# Substitutions in a minibinder against Minor tail protein

The target was Minor tail protein.

Target sequence: MSITTPVEYEDLMLPEAIKLETRIYDDLEDLDGDQSPIAVNNRYFLQTLLTQVQERIGHLTALLTF

Starting binder: SSIEVRDPDAMSGKELLRELDRLIKELERRAPGSEKAAQYRAWLDFILGQEPTDEELERYARTHVIVVYFVLREVEFLEELAAAAAAQ

A model of the two together, with the target as the first chain:
């Protein structure tokens, strides 16, 4: 079992969080104009996820900047 | 990470559903009462109720698998920090 310091953890996670944010934006763009029930529900859920990921990115960034 | 994740970009829609359920169950177990786990579970239940095609699942579930995995890695990291602090 390895222990990752806060700095090492932030380095490993921030690039992944940014890639995830980009993927969510791309998914939302792909759903643009799609009015099917699955697409409408997924757009709402993706918007919720985007908020959570953006909050996480902000938190990770704050930890790195001191 | 002790949490095994297959490449979501290589999974079929049915495989993504199984993986998503597995990851949500693990999140529910590790973080009882998690609001995020409840949200992910609610989405999965909704999608299953729509009787989606495999193509629809591939289009819509892939990102959710990645997100739940990301959340689980955070939980695992926090558990490791707590364990390290307790051992001092």
């Amino acid at each position: 079992m390895s222990i990752t310091t806060p700095v090492e953890y932030e380095d490993l996670m921030l690039p992944e969080a940014i890639k995830l944010e980009t993927r969510i934006y791309d998914d939302l763009e792909d759903l643009d104009g799609d009015q099917s029930p699955i697409a409408v529900n997924n757009r709402y859920f993706l918007q919720t996820l985007l908020t959570q990921v953006q909050e996480r990115i902000g938190h990770l960034t704050a930890l790195l900047t001191f | 990470s002790s949490i095994e994740v297959r490449d979501p970009d290589a999974m079929s829609g049915k495989e993504l559903l199984r993986e998503l359920d597995r990851l949500i169950k693990e999140l529910e177990r590790r973080a009882p009462g998690s609001e995020k786990a409840a949200q992910y579970r609610a989405w999965l239940d909704f999608i299953l109720g729509q009787e989606p095609t495999d193509e629809e699942l591939e289009r819509y579930a892939r990102t959710h698998v990645i997100v739940v995995y990301f959340v689980l890695r955070e939980v695992e990291f926090l558990e490791e920090l707590a364990a390290a602090a307790a051992a001092q």

All structures and binding effects below were computed, so experiments might show something different.

## Candidate 1

The binder's glycine 49, in helix 2 and without a stable target contact, was changed to alanine. The substitution was predicted to be neutral, and the starting design remained the current lead. Ala49 did not engage the target either, although binder Ile47 now rested against target Ile38.

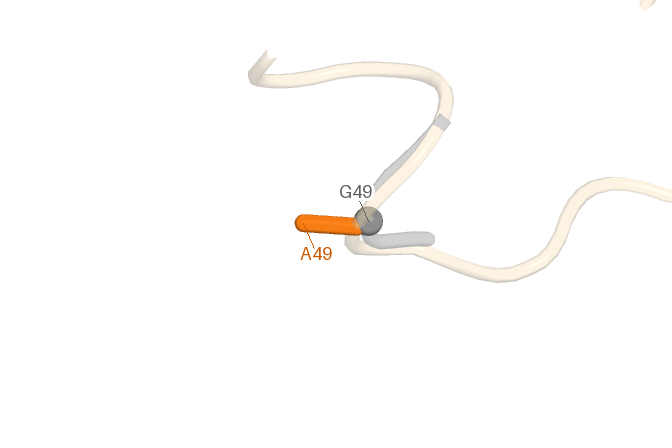
Glycine 49 to alanine, with the old residue gray and the new one orange; target residues, blue in close-ups, are too distant to appear here. In every panel, a dashed line is a polar contact in that particular model; some don't hold up in repeat predictions, and the text doesn't count them.

## Candidate 2

Arginine 73 went to histidine and glutamate 74 to valine, both in helix 3. Arg73 had touched target Met13 and formed a salt bridge with Glu16, while Glu74 had paired with target Arg56. The calculation disfavored this candidate. No reliable binding pose emerged, possibly because the complementary charges had helped position the helix.

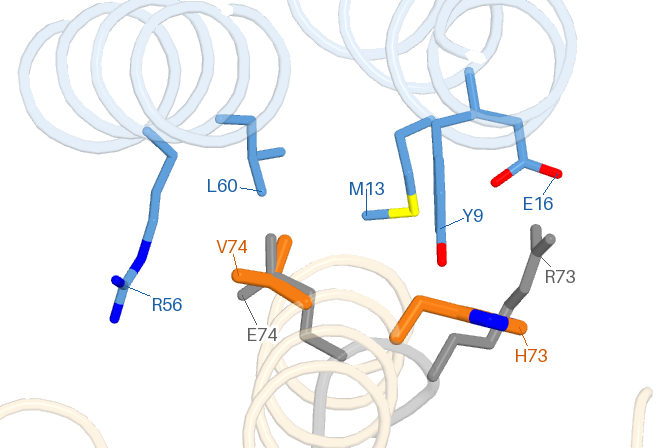
Arginine 73 to histidine and glutamate 74 to valine, near target Met13, Glu16 and Arg56.

## Candidate 3

Further along helix 3, phenylalanine 77 and alanine 84 were both changed to glutamate. Phe77 had leaned on target Tyr9, and Ala84 had only grazed target Ile3. Affinity was expected to stay about the same. Glu77 sat near the like-charged target Glu10 and Glu84 found no lasting partner, so the tolerance suggested that this end of the helix contributed little.

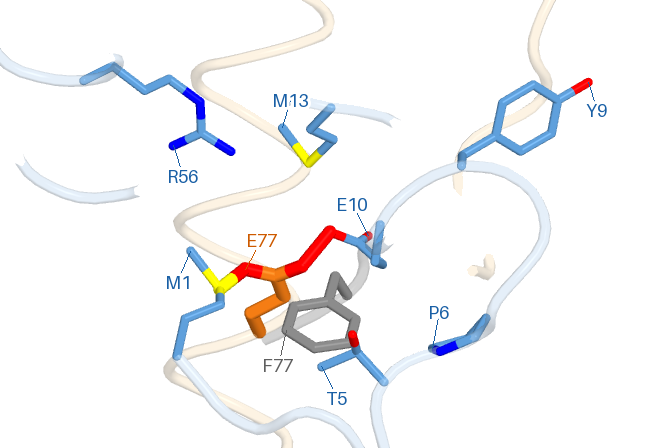
Phenylalanine 77 to glutamate, with target residues including Tyr9, Glu10 and Met13.

## Candidate 4

This candidate combined tryptophan 43 to phenylalanine in helix 2 with tyrosine 60 to valine in helix 3. Trp43 had lain against target Asn42 and Phe45, hydrogen bonding to the former, and Tyr60 had covered target Leu31, Ile38, Ala39 and Asn42. The pair was predicted to be neutral and was not kept.

Phe43 retained only target Phe45 and Val60 only target Asn42, while binder Glu56 gained target Ile38. Either both substitutions mattered little or their effects cancelled.

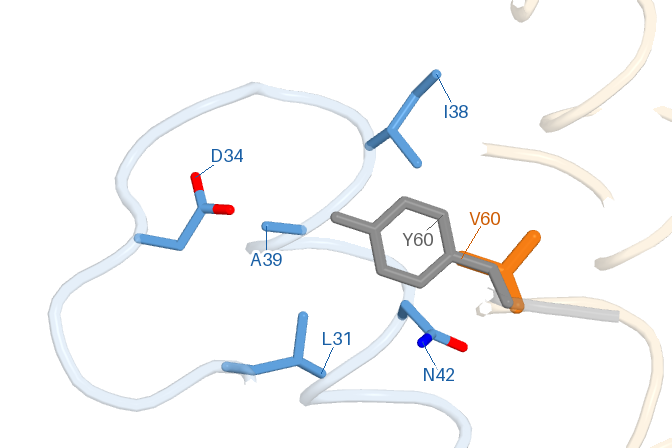
Tyrosine 60 to valine, facing target Leu31, Ile38, Ala39 and Asn42.

## Candidate 5

Tyrosine 40 to isoleucine came with tyrosine 60 to methionine. From helix 2, Tyr40 had contacted target Phe45 and Leu49 and hydrogen bonded to Gln52, while Tyr60 had occupied the patch around target Leu31. The result was expected to be a weaker binder. Ile40 held no stable contact, and Met60 reached only target Ile38 and Asn42. Losing the broad faces of both rings plausibly left too little packing.

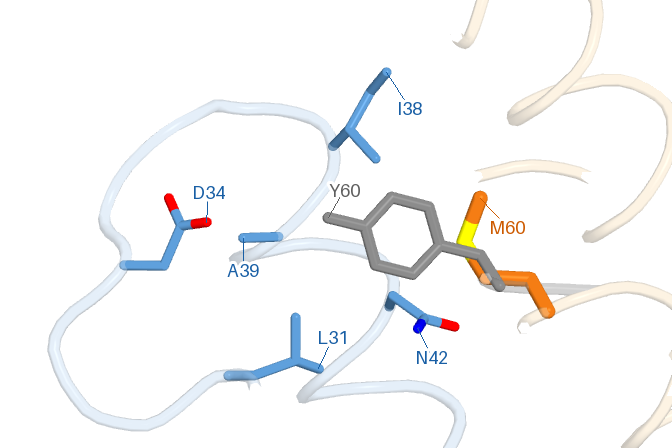
Tyrosine 60 to methionine, beside target Leu31, Ile38 and Asn42.

## Candidate 6

Tyrosine 60 was changed to phenylalanine, and phenylalanine 70 to leucine. Tyr60 had sat on the target's Leu31 patch, and Phe70, also in helix 3, had spanned target Met13, Ala17, Leu20 and Arg56. The calculation had no real preference between this candidate and the current lead.

Phe60 kept all of the tyrosine's partners, suggesting that the hydroxyl was dispensable. Leu70 touched only target Leu20, and binder Ile47 picked up target Ile38.

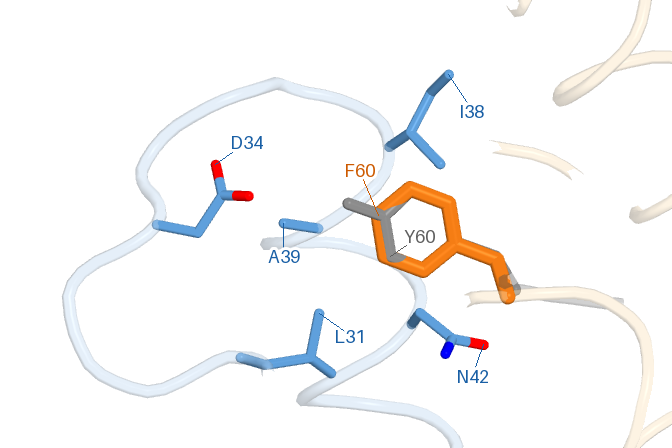
Tyrosine 60 to phenylalanine, among target Leu31, Ile38, Ala39 and Asn42.

## Candidate 7

In helix 2, tyrosine 40 went to phenylalanine and phenylalanine 46 to threonine. Tyr40 had engaged target Phe45, Leu49 and Gln52, and Phe46 had rested on target Asn41. Predicted binding was essentially unchanged.

Phe40 kept only target Phe45, and Thr46 hardly reached Asn41. Binder Ile47 and Glu56 gained target Ile38, while contacts from binder Tyr60 to target Ala39 and binder Phe70 to target Leu20 lapsed. The hydrogen bond from position 40 therefore seemed inessential.

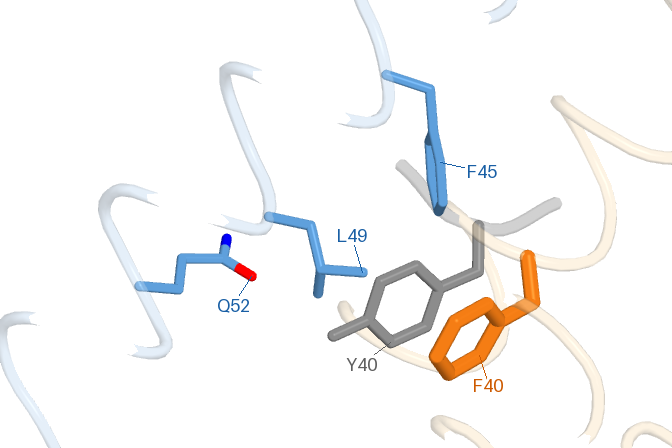
Tyrosine 40 to phenylalanine, with target Phe45, Leu49 and Gln52.

## Candidate 8

Tryptophan 43 to phenylalanine was paired with glutamate 56 to valine in helix 3. Trp43 had contacted target Asn42 and Phe45, whereas Glu56 had merely brushed target Ile38. This candidate was expected to be a much stronger binder and became the current lead.

Phe43 stayed on target Phe45 without the hydrogen bond to Asn42, and Val56 remained peripheral. Binder Gln39, Tyr40 and Phe46 gained packing against target Thr48, Gln52 and Ile38, respectively, while Tyr60 lost target Ala39. A smaller ring may have let helix 2 settle, and removing a charge near Ile38 may have helped, but neither substitution was tested alone.

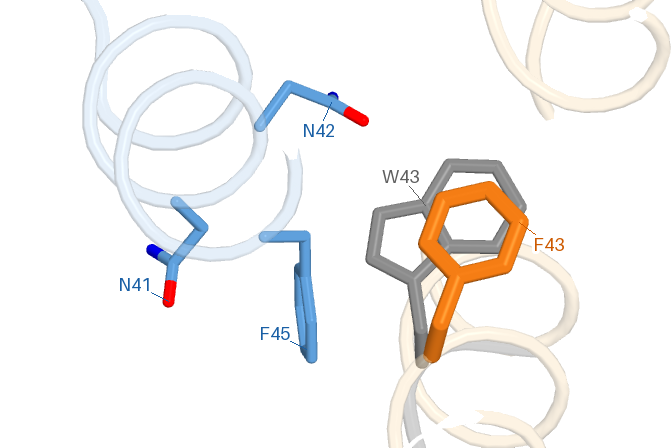
Tryptophan 43 to phenylalanine, next to target Asn41, Asn42 and Phe45.

## Candidate 9

The only substitution was tyrosine 60 to phenylalanine. In the current lead, Tyr60 had touched target Leu31 and Asn42. Removing its hydroxyl was expected to enhance affinity, and the change was carried forward.

The binder shifted, placing Phe60 against target Leu31, Ile38 and Ala39, a nonpolar patch that probably suited a plain ring. Binder Tyr40, Phe43 and Phe46 gained target Phe45, Asn42 and Pro37, respectively, as some contacts with target Thr48, Leu49 and Gln52 fell away. In candidate 6, Leu70 or the different background may have masked this benefit.

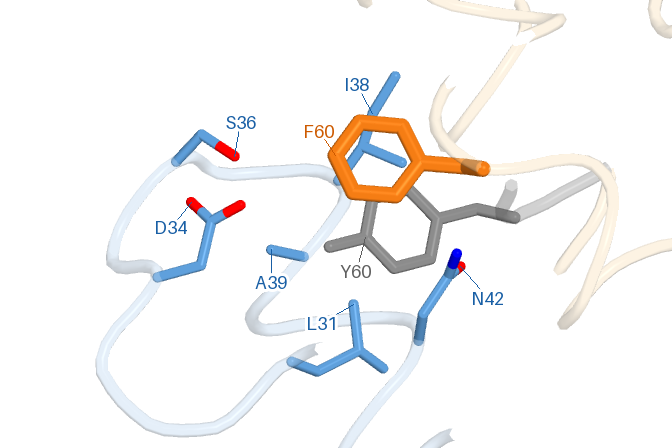
Tyrosine 60 to phenylalanine near target Leu31, Ile38 and Ala39, with the old binder overlaid on the new pose.

## Candidate 10

Isoleucine 66, which had nestled against target Arg23, Ile24 and Leu46, was changed to proline. The substitution was predicted to be severely deleterious. The binder could no longer be placed with confidence. Proline lacks the backbone amide hydrogen that a helix relies on, so it probably distorted helix 3 in the middle of the interface.

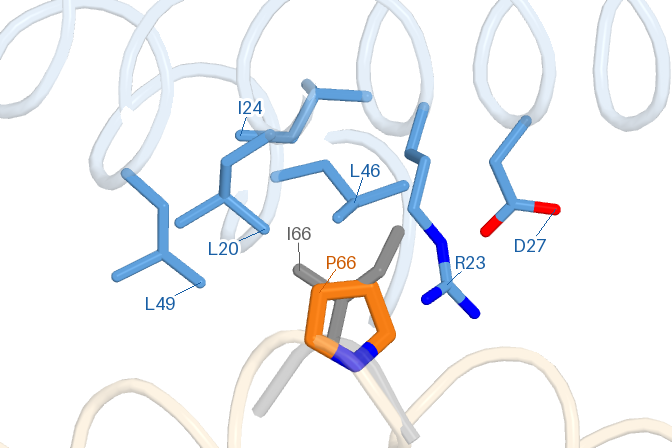
Isoleucine 66 to proline near target Arg23, Ile24 and Leu46, with the variant overlaid on the earlier pose.

## Candidate 11

Phenylalanine 43, whose ring had met target Asn42 and Phe45, was changed to methionine. The calculation strongly disfavored it.

Met43 still touched target Phe45, but the pose moved. Helix 2 gained other contacts, while binder Arg62 lost its salt bridge to target Asp30, and Thr63 lost a backbone hydrogen bond to target Asp27 and its packing against Asn42. A flexible hydrophobic chain apparently could not stand in for a rigid, flat ring.

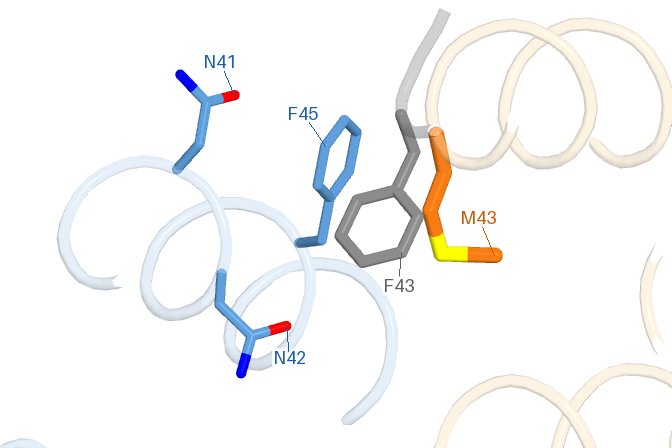
Phenylalanine 43 to methionine, beside target Asn41, Asn42 and Phe45.

## Candidate 12

Tyrosine 40 to leucine was combined with glutamine 50 to aspartate. These helix 2 residues had contacted target Phe45 and Ile38, respectively. Together the substitutions were expected to reduce affinity sharply. With no trustworthy pose, the cause remained uncertain: losing a ring beside Phe45 and putting a charge beside nonpolar Ile38 were both plausible.

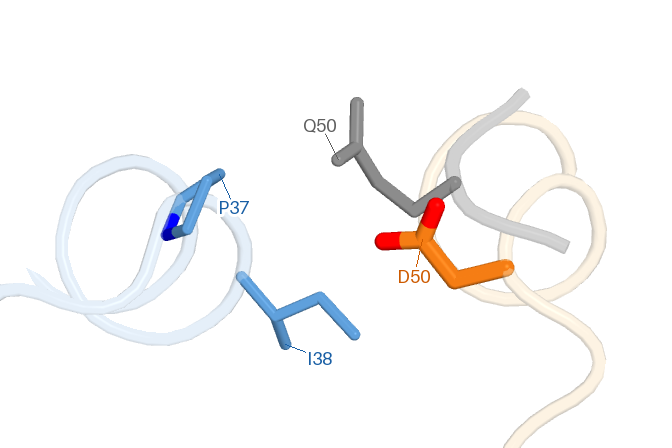
Glutamine 50 to aspartate, near target Pro37 and Ile38.

## Candidate 13

Isoleucine 47 went to threonine and phenylalanine 77 to isoleucine. Ile47, in helix 2, had skimmed target Ile38 and Asn42, and Phe77 by now had no persistent target contact. The calculation favored the pair, and this candidate became the current lead. Thr47 only grazed target Ile38 and Asn41, and Ile77 stayed unengaged, so the contacts did not explain the gain.

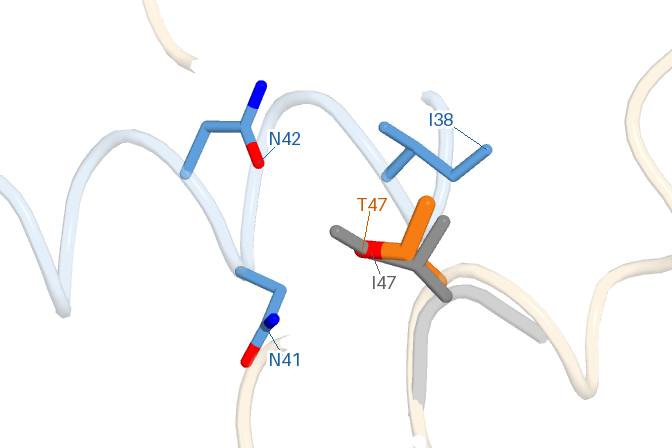
Isoleucine 47 to threonine, with target Ile38, Asn41 and Asn42.

## Candidate 14

Phenylalanine 43 to leucine came with valine 67 to alanine in helix 3. Both old residues had pressed on target Phe45, and Phe43 also on target Asn42. A much weaker binder was expected.

In a shifted pose, Leu43 kept target Phe45 while Ala67 met target Leu20. Binder Phe60 lost target Leu31 and Ile38, and binder Arg59 switched its salt bridge from target Asp34 to Asp30. Shrinking both side chains probably undermined the fit around Phe45.

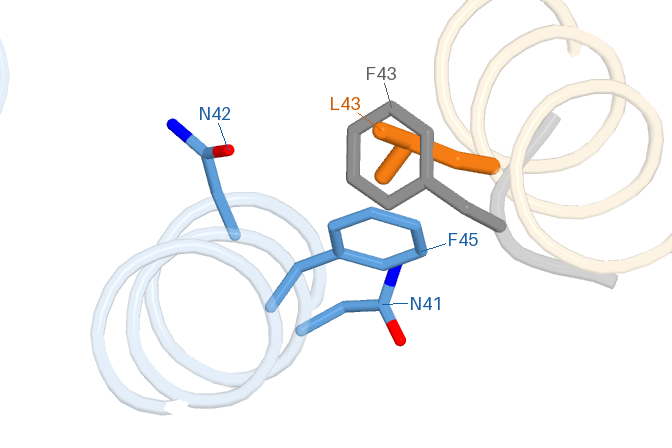
Phenylalanine 43 to leucine, facing target Asn41, Asn42 and Phe45.

## Candidate 15

Lysine 36 was changed to leucine, and phenylalanine 70 to tryptophan. Lys36, in helix 2, had lacked a stable partner, while Phe70 had lain against target Leu20, Ile24 and Leu49. The combination was predicted to be deleterious.

Leu36 brushed target Leu49 and Gln52. Trp70 hydrogen bonded to the backbone of target Met13 and spread over Met13, Glu16, Ala17, Leu20 and Arg56. However, the binder moved, and its Thr63 lost target Asn42 and the backbone hydrogen bond to Asp27. The larger ring may have gained local contacts at the expense of central ones.

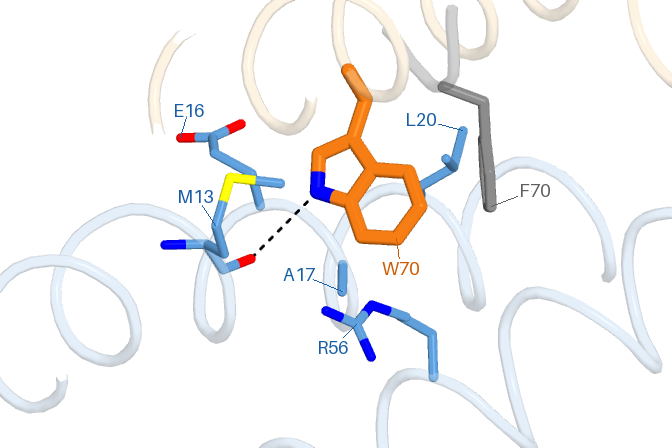
Phenylalanine 70 to tryptophan near target Met13, Leu20 and Arg56, with the old binder superposed on the new pose.

## Candidate 16

This candidate changed phenylalanine 43 to tryptophan and phenylalanine 70 to valine. Phe43 had contacted target Asn42 and Phe45, and Phe70 target Leu20, Ile24 and Leu49. It was heavily disfavored by the calculation.

Trp43 hydrogen bonded to target Asn42 and kept Phe45, but Val70 scarcely reached the target. The pose shifted, and binder Thr63 lost the same interactions as in candidate 15. Extra bulk at position 43, too little at 70, or both could have been responsible.

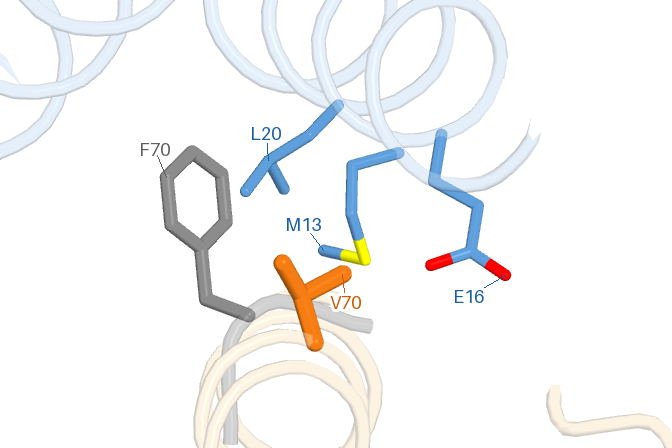
Phenylalanine 70 to valine near target Met13, Glu16 and Leu20, with the old binder superposed on the new pose.

## Candidate 17

In helix 3, arginine 59 went to asparagine and threonine 63 to histidine. Arg59 had formed a salt bridge with target Asp34. Thr63 had hydrogen bonded to target Asp27 and Asn42 and touched Leu46. The substitutions were expected to reduce affinity greatly. No dependable pose was found, perhaps because asparagine could not supply the charge and histidine crowded a site that fitted threonine.

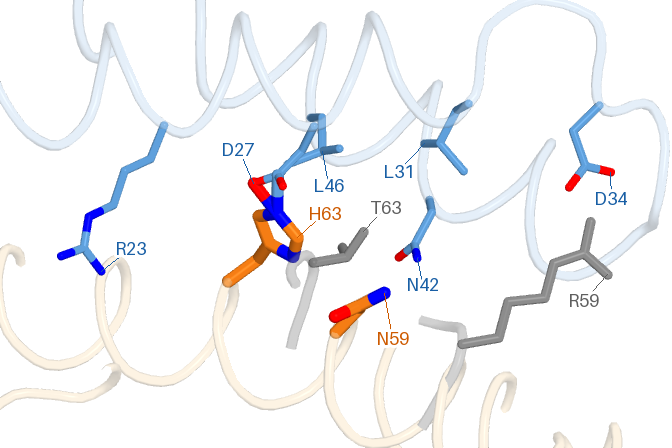
Arginine 59 to asparagine and threonine 63 to histidine, among target Asp27, Asp34, Asn42 and Leu46.

## What the target wanted from a binder

The best design was candidate 13, which was expected to be a much stronger binder than the start. It carried tryptophan 43 to phenylalanine, isoleucine 47 to threonine, glutamate 56 to valine, tyrosine 60 to phenylalanine and phenylalanine 77 to isoleucine.

Final binder: SSIEVRDPDAMSGKELLRELDRLIKELERRAPGSEKAAQYRAFLDFTLGQEPTDEVLERFARTHVIVVYFVLREVEILEELAAAAAAQ

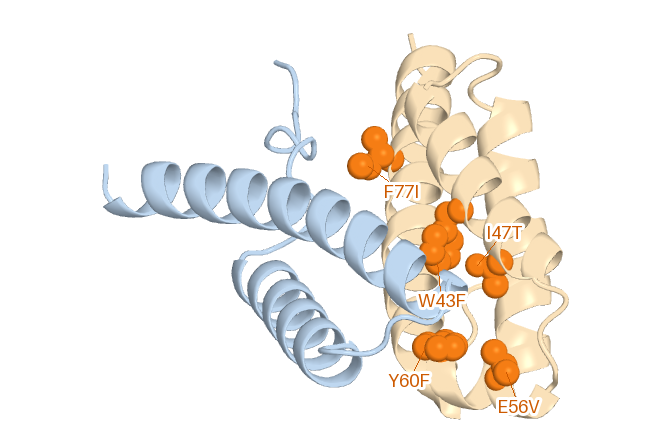
The final complex, with the target pale blue, the binder pale orange and the substituted side chains as orange spheres.

The predictions favored phenylalanine at binder position 43, against target Asn42 and Phe45, and at 60, against target Leu31, Ile38 and Ala39. Single substitutions supported both choices. Paired substitutions suggested, less firmly, keeping an aromatic ring at 40 and valine at 67 beside target Phe45, and phenylalanine at 70 against target Leu20, Ile24 and Leu49. Binder Ile66 supplied helix-compatible packing against target Ile24 and Leu46.

The favored design also kept a small hydrogen-bonding residue, Thr63, between target Asp27 and Asn42, with salt bridges from binder Arg59 to target Asp34 and binder Asp9 to target Arg23.

The calculation disfavored proline at 66 and methionine at 43, along with combinations that removed the ring at 40, removed salt bridges from helix 3, or resized position 70 in the final design. New contacts did not ensure better predicted binding, particularly when the binder shifted and Thr63 lost part of its hold on the target.